# Nanobody mutations at the surface of toxin YoeB

Target, toxin YoeB from Epilithonimonas: MARRRKLNWQFEAQQDRKEIFQYWNKKNKSKEYSKRLNQLFRRKTEALKDFPYNGHTTNLENVRVLVIEKYLIVYEIFEQEVLISRIWDGRRNPEILKLK

Starting nanobody (VHH): EVQLVESGGGLVQAGGSLRLFCAASGFTISDYNMAWLRQAPGKRREWVAYINTGGSTYYADSVRDRFTISRDNAKNTVSLQMNSLKPEDTAIYFCAASTWYILGGIFVEPLFDHWGQGTQVTVSS

Co-folded model of the target and the binder:
Amino acid sequence: MARRRKLNWQFEAQQDRKEIFQYWNKKNKSKEYSKRLNQLFRRKTEALKDFPYNGHTTNLENVRVLVIEKYLIVYEIFEQEVLISRIWDGRRNPEILKLK
Amino acid sequence: EVQLVESGGGLVQAGGSLRLFCAASGFTISDYNMAWLRQAPGKRREWVAYINTGGSTYYADSVRDRFTISRDNAKNTVSLQMNSLKPEDTAIYFCAASTWYILGGIFVEPLFDHWGQGTQVTVSS
Repeated sequence: MARRRKLNWQFEAQQDRKEIFQYWNKKNKSKEYSKRLNQLFRRKTEALKDFPYNGHTTNLENVRVLVIEKYLIVYEIFEQEVLISRIWDGRRNPEILKLK
Repeated sequence: EVQLVESGGGLVQAGGSLRLFCAASGFTISDYNMAWLRQAPGKRREWVAYINTGGSTYYADSVRDRFTISRDNAKNTVSLQMNSLKPEDTAIYFCAASTWYILGGIFVEPLFDHWGQGTQVTVSS
């Protein structure tokens, strides 16, 4: 019986998530939305452990994309793990978000 | 009615050049990220070039340094200059538009809102 895949987050994706939360905490002067968004990200990405092929296909064979509200989450599917690679606001020009 | 119409395709000898155009009607491209894709006989459609609203460009490895995507928001057109053409470039070329910003190199077809019908490019040896 095949084992359930493990879910891992790349360093870059962890940083992406942190920057998203910092943006909303500053804009709203509250952590309320970022906490709800974090719960949503966790819930949707955890489901990939059971349903790794639920995201949209891409031009890269083992790479798929989840759409969560306005966010795009890139993940890679391997034999024993799902790796979250990047997260970004798909409605904002990433060049505006090119900071340091 | 929203439309994207490609033109400029045709038959060309290897080593030659072609310039493709994509004219938009029913919407303004200034708020859209634009892409060119191609589909060769018996193959899946593949991404070729992408230009975002700010003018940043991204290319598939197979066409880098040979193809140039450009946008003209005033004329509501996108173009693809194709130089040093090879027989492997033979395909139907499609123009597409999306309000979604993608990171370079990762193409997600369902995120593109508008598609053209395509124009044939044939490169003979």

The site on YoeB includes nonpolar strand residues (V65, V67, L72, V74, W88), loops at H56–L60, E69–K70 and G90–N93, and the helical P94 and E95. The nanobody meets it with its CDR2 and CDR3 loops. Numbering is sequential along each chain, without an antibody scheme.

All structures and binding outcomes here come from computation, not experiment. Each step mutates the best design so far and is compared with it.

## 1. I102R + V108L

Problem: What does I102R + V108L do in CDR3?

Solution: The pair is predicted to weaken binding greatly. I102 only grazed target W88, while V108 lay against target H56 and V65. The variant cannot be placed reliably, and the effects of added charge and added bulk cannot be separated.

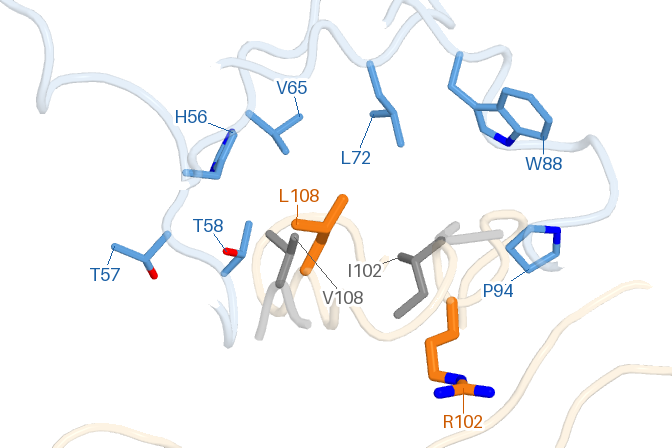
I102R + V108L, with old side chains in gray, new ones in orange, and target residues including H56, V65 and W88 in blue. Here and below, any dashes link polar atoms that lie close in one sampled model; a bond that most other predictions lack is treated as absent in the text.

## 2. L103E

Problem: How does L103E in CDR3 fare?

Solution: It is expected to hurt badly. Leucine rested against target R86 and W88. Glutamate could in principle pair with arginine, but no dependable pose emerges, suggesting that nonpolar contact matters more here.

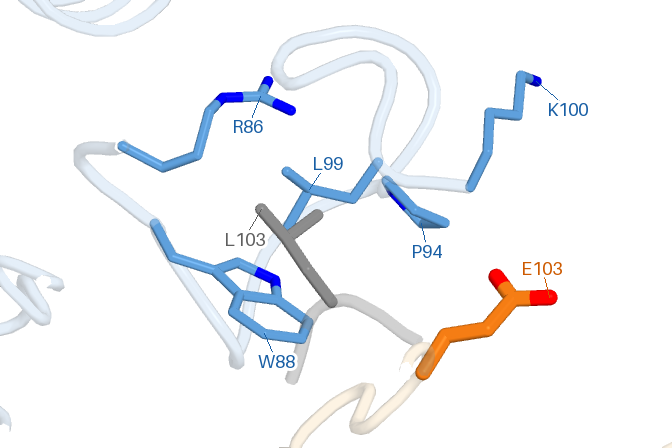
L103E near target R86, W88 and P94.

## 3. L111Y

Problem: What follows from L111Y in CDR3?

Solution: The variant is predicted to bind far more weakly, and its placement is uncertain. Leucine touched target L72 on a nonpolar strand surface, which may not accommodate a larger ring bearing a hydroxyl.

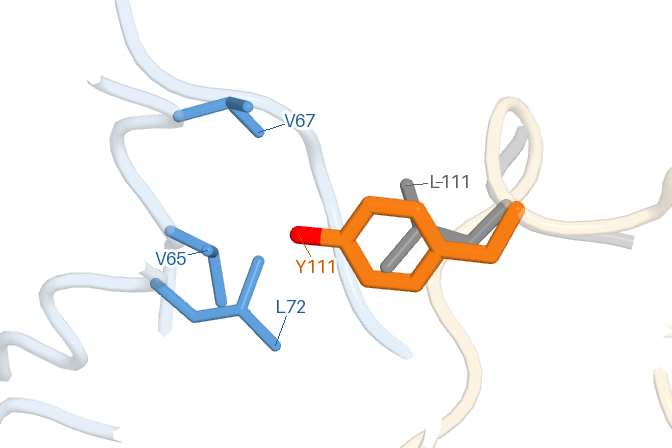
L111Y beside target V65, V67 and L72.

## 4. W100H

Problem: How does W100H in CDR3 affect the complex?

Solution: It is predicted to destabilize the complex severely. Tryptophan spanned target V67, K70, L72, G90 and R91. The smaller, more polar histidine probably cannot cover this patch, though there is no trustworthy structure to check.

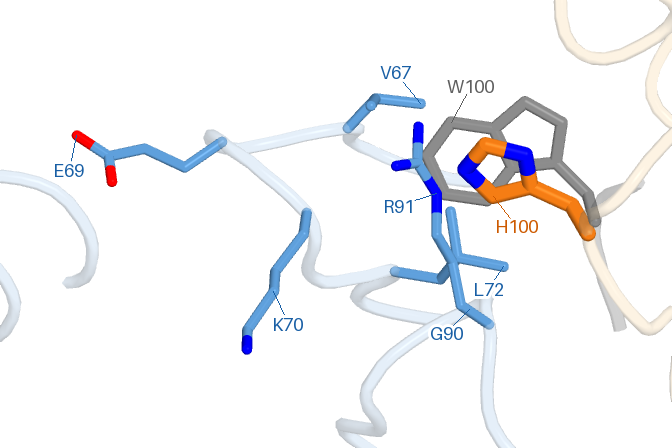
W100H among target V67, K70, L72, G90 and R91.

## 5. T99W

Problem: Does T99W in CDR3 help or hurt?

Solution: It is expected to hurt greatly, leaving the binding geometry unresolved. Threonine hydrogen-bonded to target R91. Tryptophan lacks its hydroxyl and may crowd that loop.

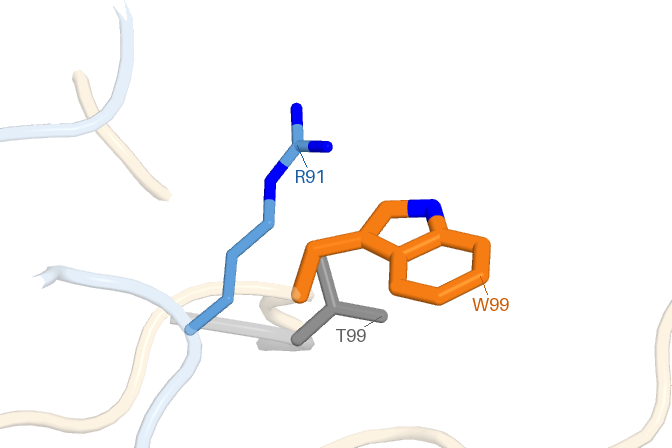
T99W next to target R91.

## 6. L103G + L111I

Problem: What happens with L103G + L111I?

Solution: Together they are predicted to weaken binding sharply, with no reliable pose. Glycine removes the side chain that met target R86 and W88, while isoleucine reshapes the one against target L72. Either could be responsible.

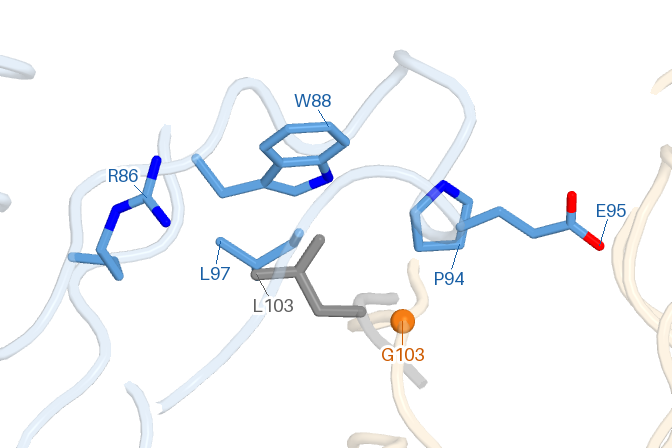
L103G near target R86, W88 and P94.

## 7. S56T + F107I

Problem: How does S56T + F107I, spanning CDR2 and CDR3, compare?

Solution: This variant is predicted to bind more weakly. Binder position 56 still hydrogen-bonds to target E95, and 107 keeps its backbone bonds and packing with target N59. Framework W47 gains contact with N59, while binder Y101 loses its packing against target G90. These small shifts do not clearly explain the result.

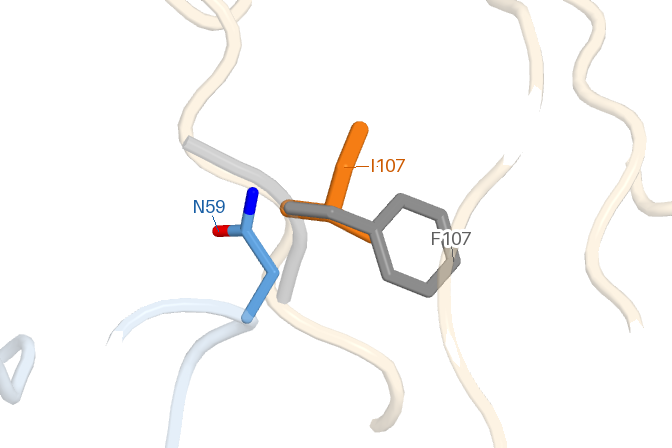
F107I beside target N59.

## 8. F107N + L111Y

Problem: What is the effect of F107N + L111Y?

Solution: The pair is predicted to destabilize the complex greatly. The original residues met target N59 and L72, respectively, and the new contacts are uncertain. L111Y alone was very unfavorable in step 3, so this says little about F107N.

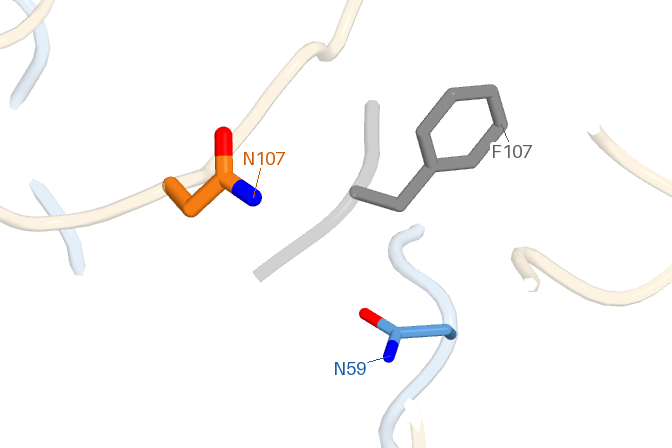
F107N near target N59, with the variant overlaid on the earlier design's pose.

## 9. I106N

Problem: What does I106N do in CDR3?

Solution: It is expected to hurt severely. Isoleucine nestled against target T58 and V74. No convincing arrangement is found for asparagine, whose polar amide is probably costly to bury there.

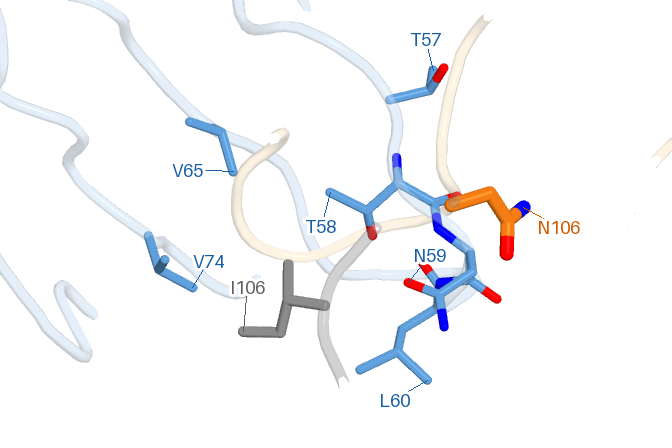
I106N overlaid on the earlier design's pose, near target T58, L60 and V74.

## 10. N52D

Problem: How does N52D in CDR2 fare?

Solution: The nanobody is predicted to bind much more weakly and cannot be positioned with confidence. Asparagine hydrogen-bonded to target E95. Aspartate has a similar shape, but lacks the amide donor and probably repels the glutamate.

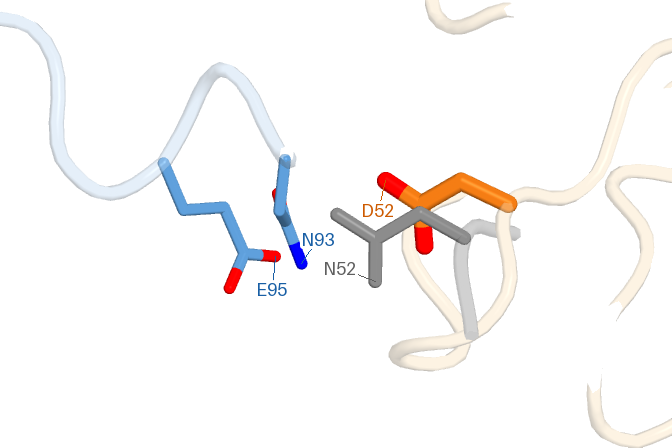
N52D beside target N93 and E95.

## 11. S56T + I102L

Problem: What happens with S56T + I102L?

Solution: The pair is predicted to strengthen binding, and both mutations are carried forward. T56 keeps serine's hydrogen bond to target E95. L102 brushes target L72 as well as the W88 that isoleucine grazed. A closer fit is plausible, but neither mutation is tested alone.

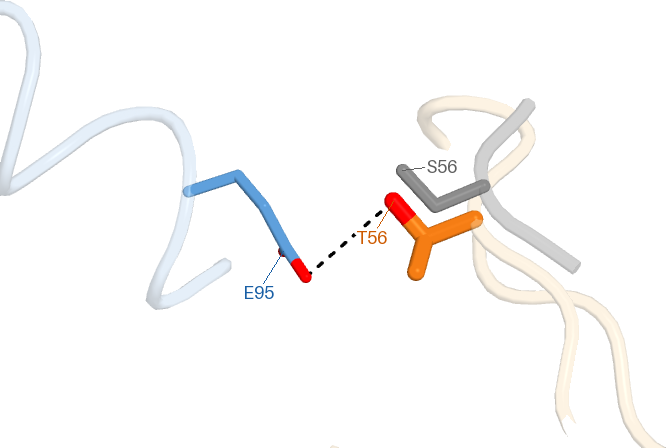
S56T next to target E95.

## 12. Y101P + G105R

Problem: How does Y101P + G105R in CDR3 compare?

Solution: It is predicted to weaken binding drastically, with no credible pose. Y101 made backbone hydrogen bonds to target W88 and G90 and lay along G90–P94, while G105's backbone bonded to target N59. Proline removes both the ring and the backbone NH, and arginine may strain the loop, so either could contribute.

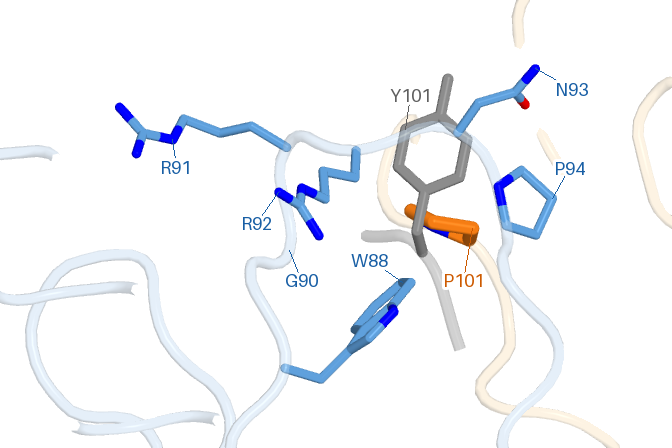
Y101P alongside target W88 and G90–P94.

## 13. L103P

Problem: Does L103P help or hurt?

Solution: It is expected to help and joins the best design so far. Leucine by now touched target W88 and P94, and proline keeps only W88, so contacts do not explain the gain. Unlike glutamate or glycine, proline may stiffen the loop while still offering a nonpolar surface.

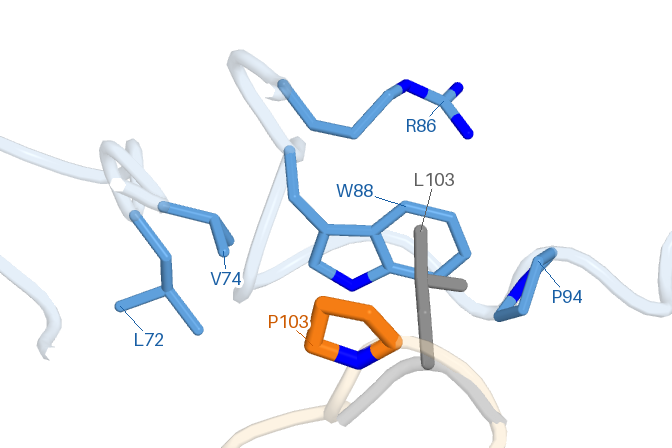
L103P near target L72, W88 and P94.

## 14. L102Q

Problem: What follows from L102Q?

Solution: The variant is predicted to bind far more weakly. Leucine lightly touched target L72 and W88. Glutamine skims W88 and P94 instead, and binder P103 gains contact with L72. Such light contacts hardly explain so large a loss, although a polar amide may suit these nonpolar surroundings poorly.

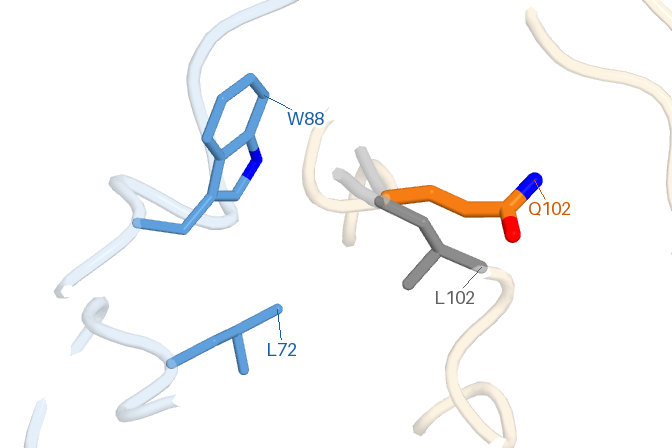
L102Q beside target L72 and W88.

## 15. W100Y

Problem: How does W100Y affect the complex?

Solution: It is predicted to destabilize the complex greatly, leaving the pose in doubt. Although aromatic, tyrosine probably cannot reproduce tryptophan's broad fit from target V67 and L72 across to R91.

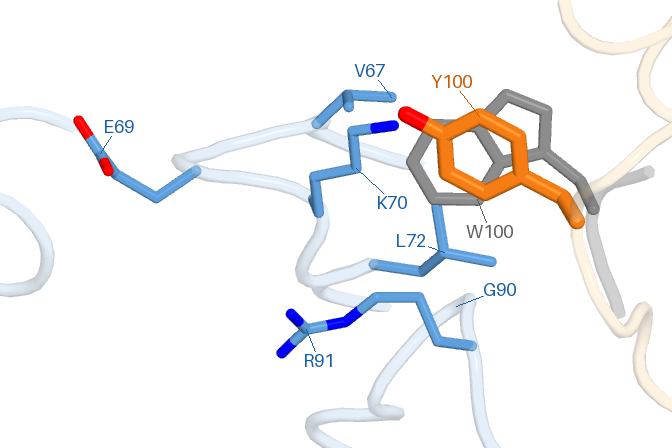
W100Y among target V67, K70, L72, G90 and R91.

## 16. W100F

Problem: What is the effect of W100F?

Solution: It is expected to hurt badly. Phenylalanine retains contact with target L72 and G90 but loses V67, K70 and R91, and binder T99 loses its hydrogen bond to R91. Taken with histidine and tyrosine, this suggests that the patch needs tryptophan's double ring.

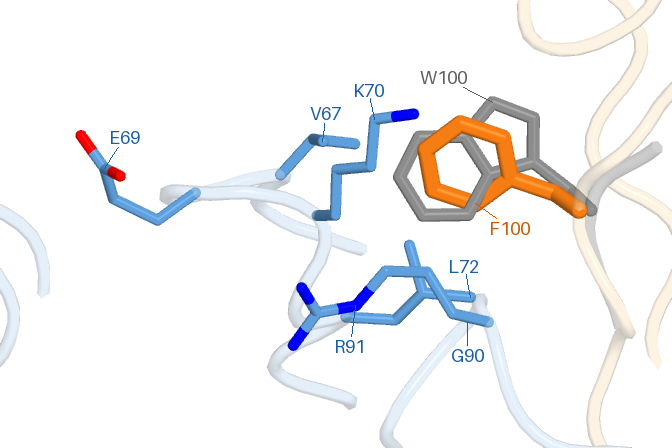
W100F among target V67, K70, L72, G90 and R91.

## 17. T56K

Problem: How does T56K fare?

Solution: It is predicted to weaken binding. In the best design so far, threonine both touches and hydrogen-bonds to target E95. Lysine keeps the contact but loses the bond, so a well-placed hydroxyl seems to count for more than an opposite charge on a flexible chain.

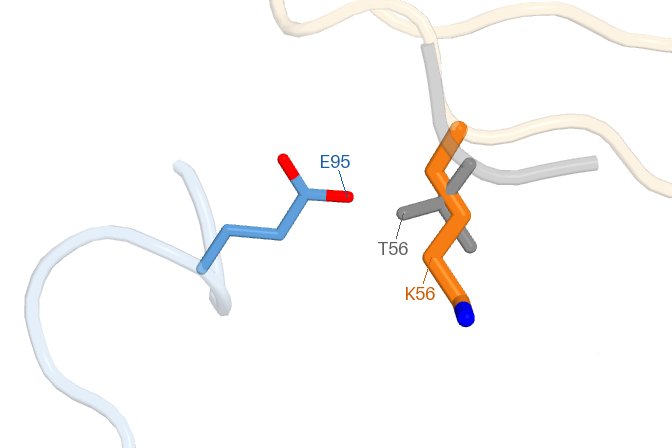
T56K next to target E95.

## 18. P110A

Problem: What does P110A do in CDR3?

Solution: The variant is predicted to bind more tightly, and the mutation is kept. Both proline and alanine lean against target H56, so contacts leave the gain unexplained. Alanine may let the backbone settle more comfortably.

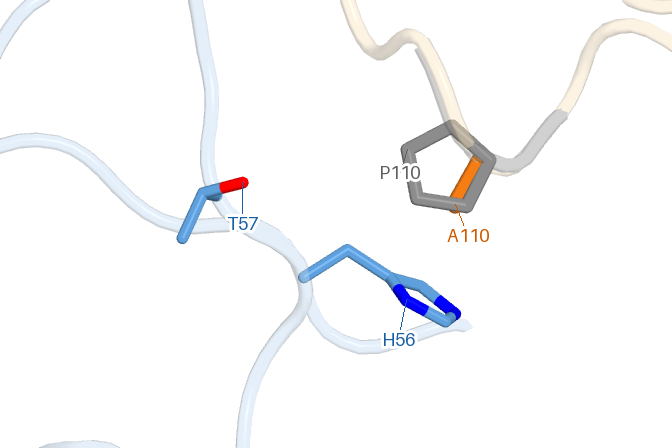
P110A beside target H56 and T57.

## What YoeB wants from a binder

The best design overall carries S56T + I102L + L103P + P110A and is predicted to bind far more tightly than the start, with a confidently modelled interface.

Final sequence: EVQLVESGGGLVQAGGSLRLFCAASGFTISDYNMAWLRQAPGKRREWVAYINTGGTTYYADSVRDRFTISRDNAKNTVSLQMNSLKPEDTAIYFCAASTWYLPGGIFVEALFDHWGQGTQVTVSS

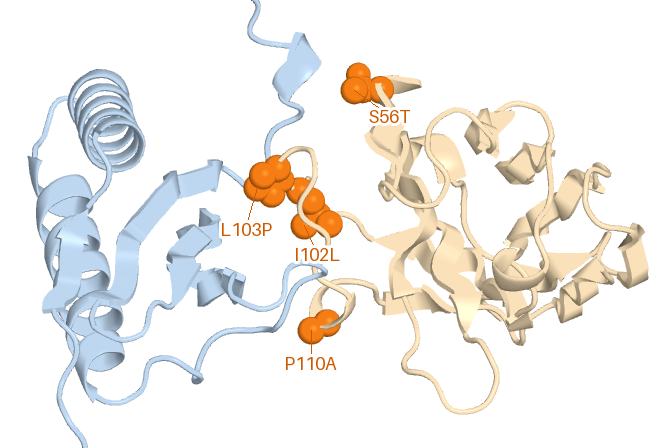
The final complex, with YoeB in pale blue, the nanobody in pale orange, and side chains that differ from the start as orange spheres.

The predictions favor a largely nonpolar CDR3 over YoeB's strands, with tryptophan at 100, isoleucine at 106 against target T58 and V74, and leucine at 111 against target L72. Leucine at 102, proline at 103 and alanine at 110 complete the preferred loop. Y101, G105 and F107 supply backbone hydrogen bonds and V108 adds packing, though none of these was mutated alone.

The favored polar contacts come from small, neutral side chains: T99 facing target R91, and N52 and T56 near target E95. The predictions argue against single rings at 100, bulky aromatics at 99 or 111, polar or charged replacements at 102, 103 or 106, aspartate at 52 and lysine at 56.